The target was ribonuclease P/MRP protein subunit POP5 from Polyphaga.

Target sequence: MVRLKNRYIVLQIEPRDPKDSSNFTLSSDAIMQVIKDKIEQLHGDFGMASIQAGFTAKYCNEYTKIAIARARHGPHKLVSSSIPFINKIGTRNVNVRILYIGATIKKCFCFIKQYQEKAFEEVCVKLKTPEERRTVREAINNFQSALKSME

Starting minibinder sequence: DKKGFSIKTIKRIIKRLLRKAKRSGDGSKSEYAKYLEVIGEIIADFFGENNPKVADSFKKIAKKLGVEKLKEIAILFLKMLLDRVELRQLQ

Predicted complex (target, then binder):
């Protein structure tokens, strides 16, 4: 028996134009359609047929603009090779980056949690005094610990 | 009253605060401190028992930071909480 194997592609979408940074919210349908359109453009009917089974959105956070797409193992390479050529969603100029490709959704969740920790570190380095940095880092640590201990 | 009873309600509360914070040009420290208080309530209600260290830590940063940095940090906590609520919903 051949088991179905999937790959989960974690994406970060960011608007390129500064005017869009506060006005842009990510749509799951929009990013999935843009990926399909790019695959069709680059790989034709063969590419579309190859990803047809199992290509679906598994997660989309409108505000962090992180999404997870599932594809079958093998055909997922058509998705990953097409992503760098995406430069628009609708009328908005965007960058789409692959952050992580995992075999399970659980591994993708672990990655996203770690990615959030990096965002906190970036805020901490902007603080002007050691006291501010210590105080904020304490809050971040307590926040993260509370979320870990709650299942 | 604001304690989330459903995932849908919790997400609506977080998104409403995010929209308000991002559009406000001159919010106060007390407003952003309230956002942190709501975060603590959501953690206790949705993710389990209240952790007083979280609430105490949030009060300390509200006292120590100026309004602009407090705004930036409150927005970041809201974004990260929303992400964790949505990821938990998928499990």
């Amino acid at each position: 028996m051949v088991r179905l194997k999937n790959r989960y592609i974690v994406l970060q979408i960011e608007p390129r134009d500064p005017k869009d940074s506060s006005n842009f919210t990510l749509s799951s349908d929009a990013i999935m359609q843009v990926i399909k359109d790019k695959i069709e453009q680059l790989h034709g009917d063969f590419g579309m047929a190859s990803i047809q089974a199992g290509f679906t959105a598994k997660y989309c956070n409108e505000y962090t603009k992180i999404a997870i797409a599932r594809a079958r193992h093998g055909p997922h390479k058509l998705v990953s090779s097409s992503i760098p050529f995406i430069n628009k969603i609708g009328t908005r100029n965007v960058n789409v980056r692959i952050l992580y490709i995992g075999a399970t959704i659980k591994k993708c969740f672990c990655f996203i949690k770690q990615y959030q920790e990096k965002a906190f570190e970036e805020v901490c380095v902007k603080l002007k005094t050691p006291e501010e940095r210590r105080t904020v880092r304490e809050a971040i640590n307590n926040f993260q610990s509370a979320l870990k201990s709650m299942e | 009253d604001k304690k989330g009873f459903s995932i849908k309600t919790i997400k609506r509360i977080i998104k409403r605060l995010l929209r308000k914070a991002k559009r406000s040009g001159d919010g106060s420290k007390s407003e952003y401190a309230k956002y942190l208080e709501v975060i603590g309530e959501i953690i206790a209600d949705f993710f389990g028992e209240n952790n007083p260290k979280v609430a105490d830590s949030f009060k300390k940063i509200a006292k120590k930071l100026g309004v602009e940095k407090l705004k930036e940090i409150a927005i970041l906590f809201l974004k990260m909480l929303l992400d964790r609520v949505e990821l938990r919903q998928l499990q």

All structures and effects on binding described here were computed rather than measured, and are best read as plausible estimates.

The first candidate, L87M/R88F in binder helix 4, was expected to be a stronger binder than the starting design and became the working design. Leu87 had rested against target Tyr59, Phe109 and Ile112, while Met87 kept the latter two and reached target Lys113. Arg88 had only grazed target Met150, whereas Phe88 lay against it, as binder Phe46 now did too. Aromatic rings pair well with methionine, so better cover of Met150 may have helped, although the effects of the two substitutions were not separated.

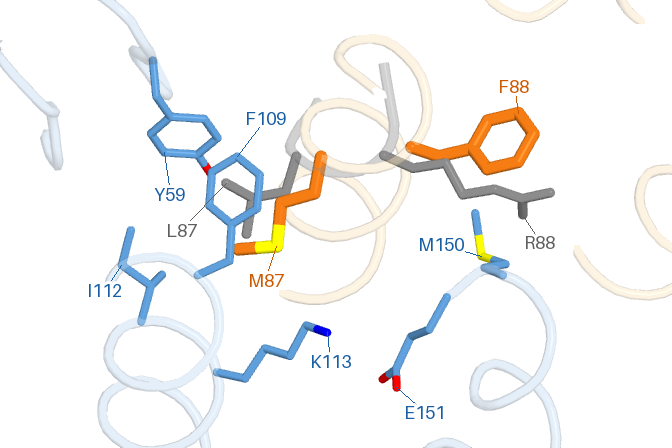
L87M/R88F, with old side chains in gray, new ones in orange and target residues, including Phe109, Ile112, Lys113 and Met150, in blue. Throughout, dashed lines are the polar contacts of just the one model drawn; the text counts only contacts that most of the models share.

I61L, in helix 3, left predicted binding about the same and was not kept. Either isomer touched target Thr135, Val136 and Ala139, suggesting that this helical surface was indifferent to where the side chain branched.

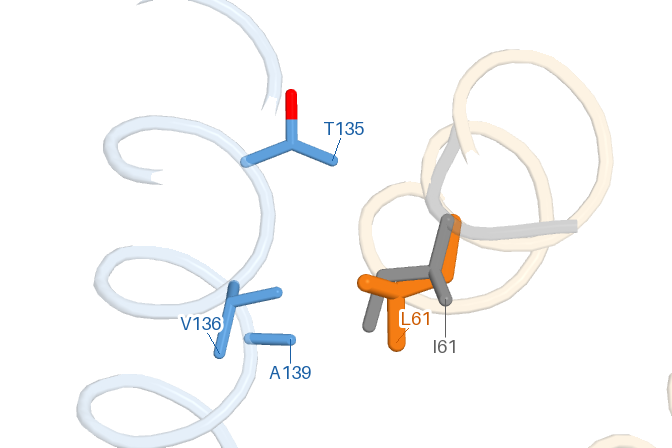
I61L beside target Thr135, Val136 and Ala139.

A weaker binder was expected from L82Y/Q91H, and the pair was set aside. In helix 4, Tyr82 kept the leucine's contact with target Tyr63 and added target Asn61, but binder Arg19 lost its hydrogen bond and packing with Tyr63. At the binder's C-terminus, Gln91 had brushed target Met150 and Glu151, while His91 found no steady partner. This candidate alone could not show which substitution was responsible.

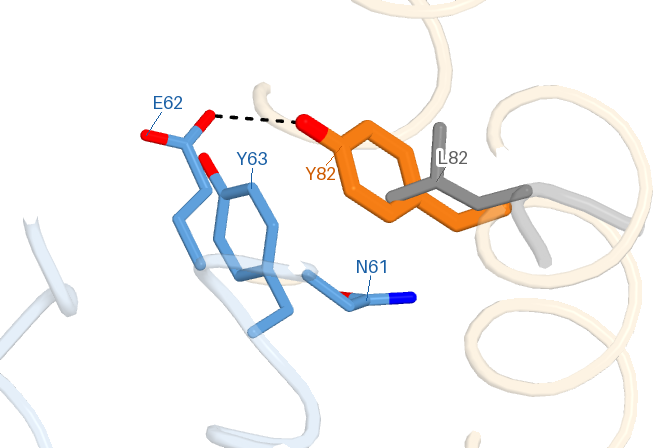
L82Y with target Asn61, Glu62 and Tyr63.

With M80I, in helix 4, the binder was expected to be neither stronger nor weaker, so methionine stayed. Isoleucine met the same target residues, Gln116, Phe120 and Phe143. This largely aromatic patch apparently accepted a branched hydrophobic side chain as readily as a flexible one.

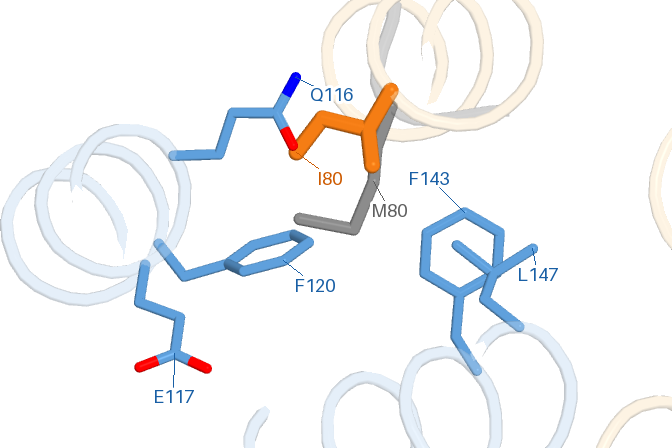
M80I among target Gln116, Glu117, Phe120, Phe143 and Leu147.

L82Y on its own was expected to give a weaker binder and was rejected. Tyr82 again touched target Asn61 as well as Tyr63, and binder Arg19 again lost its hold on Tyr63. The tyrosine was therefore enough to lower predicted binding without Q91H. A plausible reading was that the larger ring disturbed the way this target loop met binder helix 1, at a cost that the added contact did not repay.

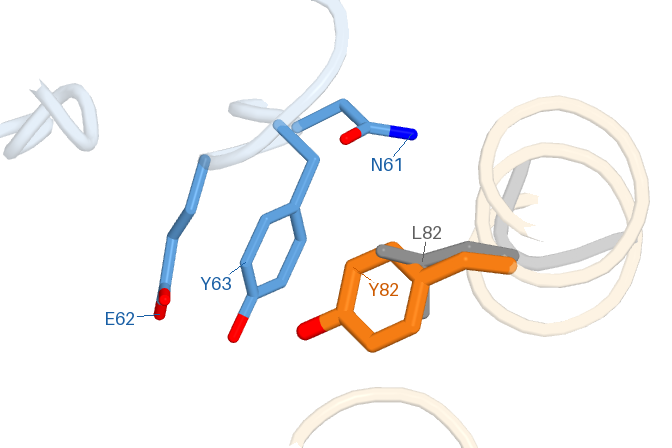
L82Y near target Asn61, Glu62 and Tyr63.

The candidate carrying L81Q, in helix 4, was expected to be a much weaker binder and was discarded. Leu81 had lain against target Phe143 and Leu147, but glutamine reached only Phe143. Binder helix 2 also lost contacts: Ile39, Phe46 and Phe47 parted from target Phe143, Met150 and Ala146, respectively. An amide is costly to bury without hydrogen-bond partners, and it probably unsettled this whole nonpolar cluster. New polar contacts elsewhere, including a salt bridge from binder Arg84 to target Glu117, did not compensate.

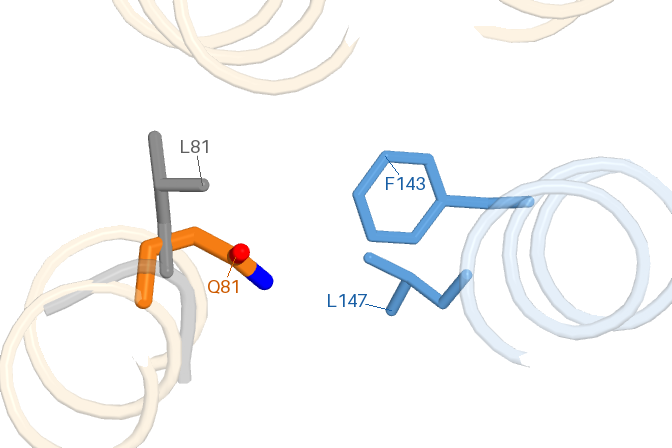
L81Q facing target Phe143 and Leu147.

F77Y/R84D, both in helix 4, was also expected to yield a much weaker binder and was not adopted. Tyr77 kept the phenylalanine's contacts with target Phe120, Ala139, Ile140 and Phe143 and added hydrogen bonds to the backbone of Ala139 and Ile140. Binder Arg84 had stretched along target Lys113, Leu147 and Met150, bonding to the Leu147 backbone and forming a salt bridge with target Glu151. Asp84 replaced the like-charge pairing with Lys113 by a salt bridge, but otherwise retained only packing against Leu147. Placing a hydroxyl in a hydrophobic site, losing the arginine's reach, or both could have accounted for the result.

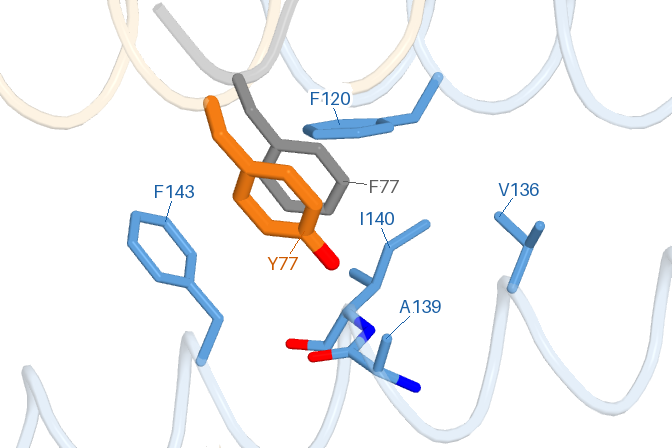
F77Y surrounded by target Phe120, Val136, Ala139, Ile140 and Phe143.

No real change in binding was predicted for K60A, in helix 3, and the working design stood. Lys60 had formed a salt bridge with target Glu138, whereas alanine scarcely reached target Thr135. The ion pair seemed to contribute little, as is common where water competes for both charges.

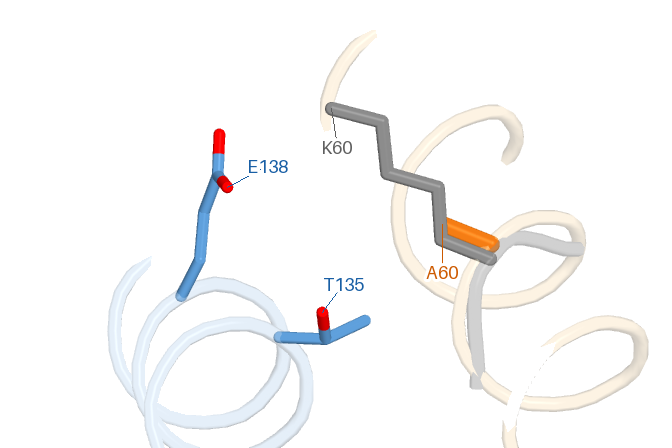
K60A with target Thr135 and Glu138.

V54I, also in helix 3, was expected to bind about as well as the working design and was not retained. Valine and isoleucine both leaned on target Asn142, and the extra carbon found no new partner.

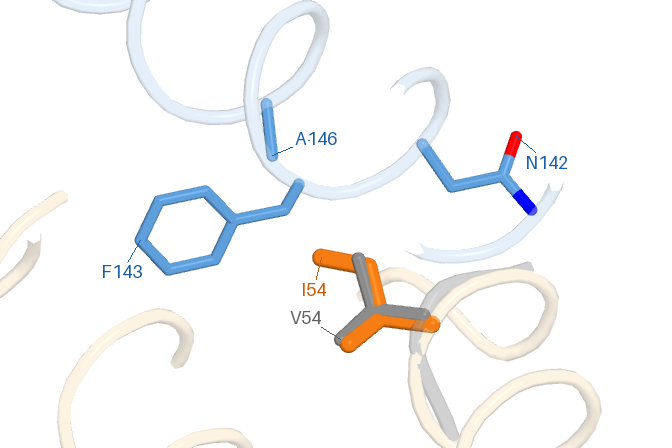
V54I next to target Asn142, Phe143 and Ala146.

K60L likewise made no appreciable difference to expected binding, and lysine remained. Leucine exchanged the salt bridge to target Glu138 for a contact with target Thr135. Together with the alanine variant, this suggested that neither charge nor bulk mattered much at binder position 60.

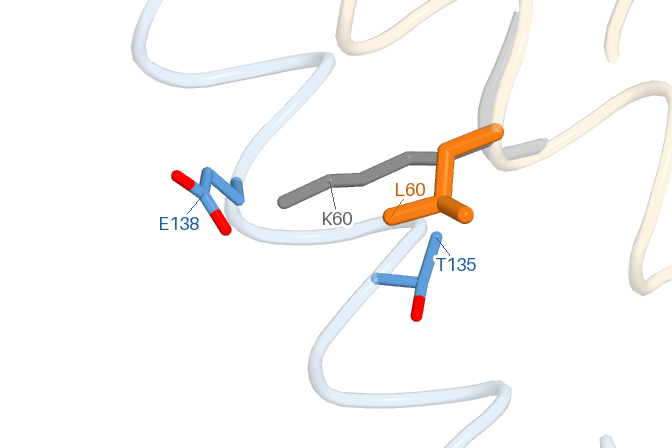
K60L alongside target Thr135 and Glu138.

The K53W/R84K candidate was expected to be a weaker binder and was dropped. In helix 3, Trp53 reproduced the lysine's packing and backbone hydrogen bond with target Asn142. In helix 4, Lys84 preserved the links to target Leu147 and Glu151 but no longer lay along target Lys113 or Met150. Binder Met87 and Phe88 also lost touch with Lys113 and Met150, respectively. These losses hinted that positive charge alone could not replace arginine, though an effect of the tryptophan could not be excluded.

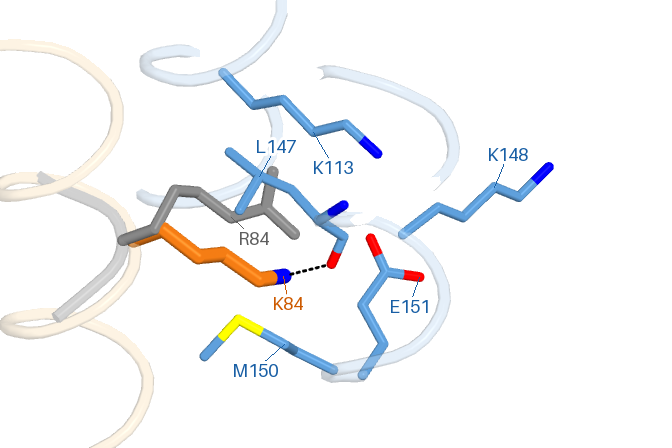
R84K with target Lys113, Leu147, Met150 and Glu151.

For V54T, predicted binding was essentially unchanged, so valine was kept. Threonine, similar in shape but polar, traded packing against target Asn142 for a hydrogen bond to its backbone. Binder position 54 thus appeared to tolerate modest changes in both size and polarity.

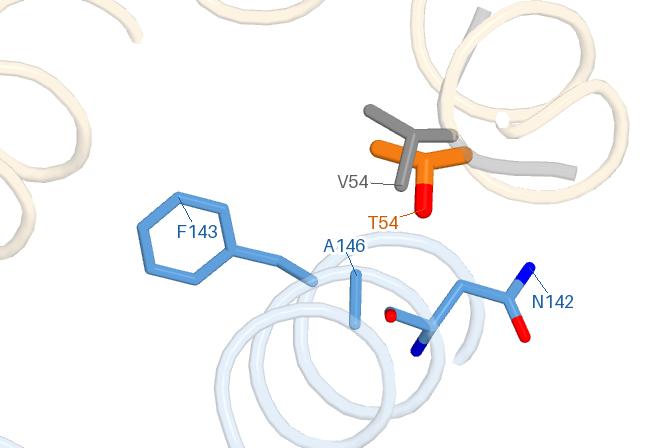
V54T near target Asn142, Phe143 and Ala146.

L18I/D83N was expected to make the design a weaker binder and was not carried forward. In helix 1, Ile18 touched target Tyr63 as leucine had. In helix 4, Asp83 had hydrogen-bonded to target Tyr59, Asn61 and Gln116, but Asn83 held only Tyr59, and nearby binder Met87 slipped away from target Ile112 and Lys113. A carboxylate accepts hydrogen bonds through both oxygens, while an amide replaces one of them with a donor. That difference offered the likelier explanation, although neither substitution was tested alone.

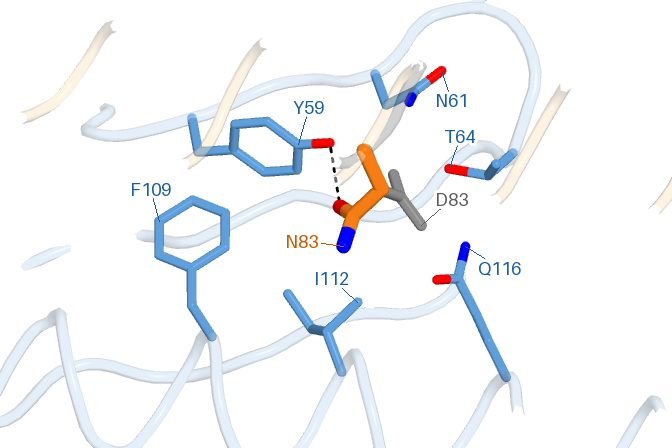
D83N among target Tyr59, Asn61, Thr64, Ile112 and Gln116.

A weaker binder was also expected from the single substitution R84H, so arginine stayed. Histidine kept the hydrogen bond to the backbone of target Leu147 and touched target Leu147, Met150 and Glu151, but it lost the Glu151 salt bridge and the contact with target Lys113. Aspartate, lysine and histidine had each reproduced only part of the arginine's interactions. The site therefore seemed to favor a combination of length, positive charge and a broad, flat end group.

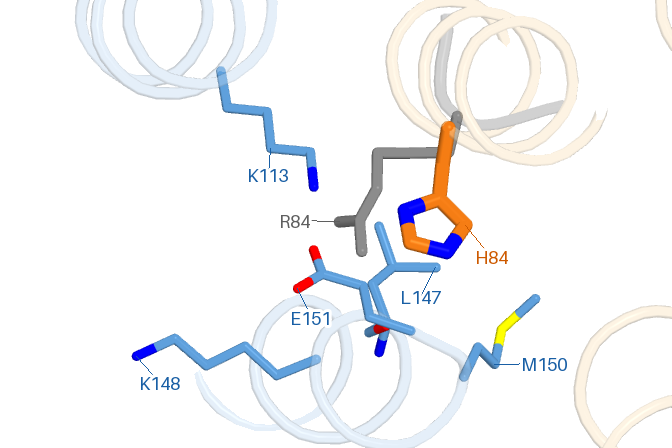
R84H beside target Lys113, Leu147, Met150 and Glu151.

The candidate with D83E, in helix 4, was expected to be a stronger binder and became the working design, retaining L87M/R88F. Glu83 preserved the aspartate's hydrogen bonds to target Tyr59, Asn61 and Gln116 and added one to target Thr64. It also fitted closely against all of these residues and target Ile112, while binder Glu86 gained contact with Tyr59. The extra methylene probably carried the same charge further into the polar site between the target's strand and helix, while supplying more surface for packing.

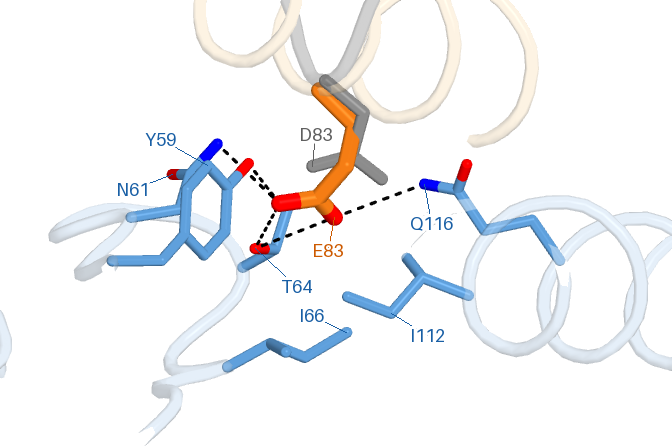
D83E among target Tyr59, Asn61, Thr64, Ile112 and Gln116.

Against this working design, I61F was expected to be a binder of similar strength and was not taken up. The ring met target Thr135, Val136 and Ala139, just as isoleucine and leucine had. This part of helix 3 evidently had room for a larger hydrophobic residue but drew no clear benefit from it.

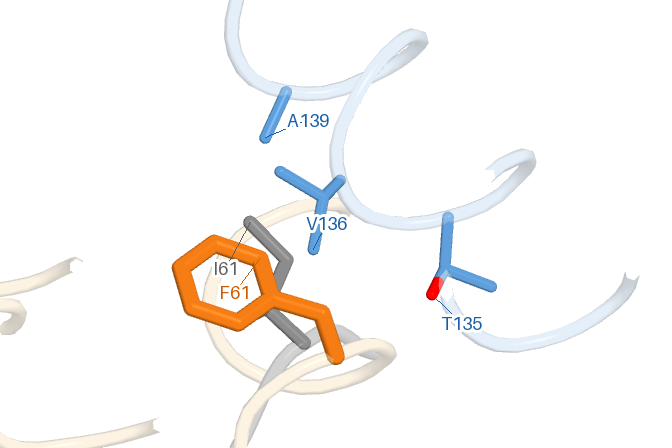
I61F facing target Thr135, Val136 and Ala139.

K79L/E86M, in helix 4, was expected to produce a much weaker binder and was rejected. Lys79 had touched target Thr64 and made a backbone hydrogen bond with target Gln116; Leu79 lost that bond and rested against target Tyr63 and Thr64. Met86 kept the glutamate's contact with target Tyr59 and added target Asn61. Contacts along binder helix 1 changed as well, with Lys11 engaging target Glu62 and Tyr63 and Arg19 losing its hydrogen bond to Tyr63. Replacing two charged residues with hydrophobic ones may have shifted the binder on this rather polar loop, but the contacts did not clearly explain the size of the effect or single out either substitution.

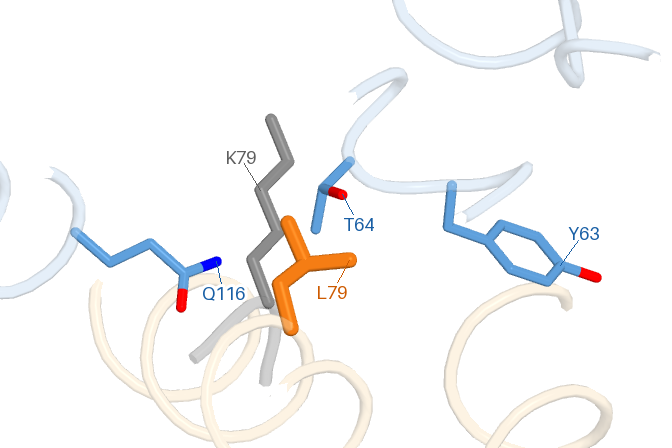
K79L with target Tyr63, Thr64 and Gln116.

I10K, in helix 1, left expected binding about where it was and was not kept. Neither isoleucine nor lysine made steady contact with the target, consistent with a position outside the interface.

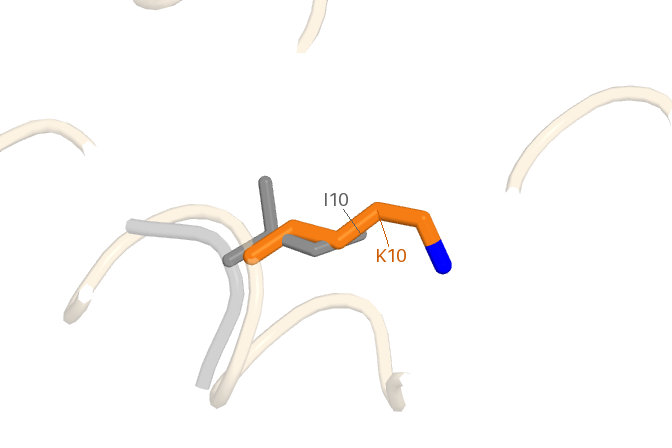
I10K, with no target residue close enough to be drawn.

The best design overall carried D83E/L87M/R88F. It was expected to be a much stronger binder than the starting design, and its interface was predicted with confidence.

Final sequence: DKKGFSIKTIKRIIKRLLRKAKRSGDGSKSEYAKYLEVIGEIIADFFGENNPKVADSFKKIAKKLGVEKLKEIAILFLKMLLERVEMFQLQ

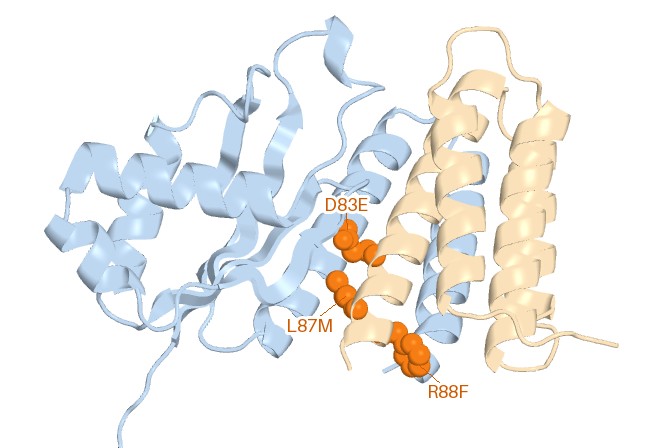
The whole final complex, with the target in pale blue, the binder in pale orange and the side chains of D83E/L87M/R88F as orange spheres.

Taken together, the predictions favored a binder that laid a hydrophobic face of helix 4 across the target's helices. Binder Leu76, Phe77, Met80 and Leu81 covered the patch around target Phe120, Phe143 and Leu147, supported by Ile39 and Ile43 from helix 2. Position 80 accepted isoleucine, but position 81 appeared to need a nonpolar side chain. Further along helix 4, Met87 and Phe88 were favored as a pair, facing target Phe109 and Ile112 on one side and Met150 on the other.

Two polar binder positions had specific preferences. Position 83 did best with glutamate, whose long acidic side chain reached target Tyr59, Asn61, Thor64 and Gln116. Position 84 did best with arginine, spanning target Lys113, Leu147 and Glu151. Helix 3 was more permissive, and the substitutions tried at binder positions 54, 60 and 61 made little predicted difference.

The predictions argued most directly against glutamine at binder position 81, tyrosine at 82 and histidine at 84. On the less direct evidence of paired substitutions, they also discouraged a hydroxyl on Phe77, aspartate or lysine at 84, a neutral amide at 83, and hydrophobic residues at both 79 and 86. Several disfavored candidates gained contacts locally while losing others, so the predictions favored extending the interface while preserving both the hydrophobic cluster around target Phe143 and the hydrogen bond from binder Arg19 to target Tyr63.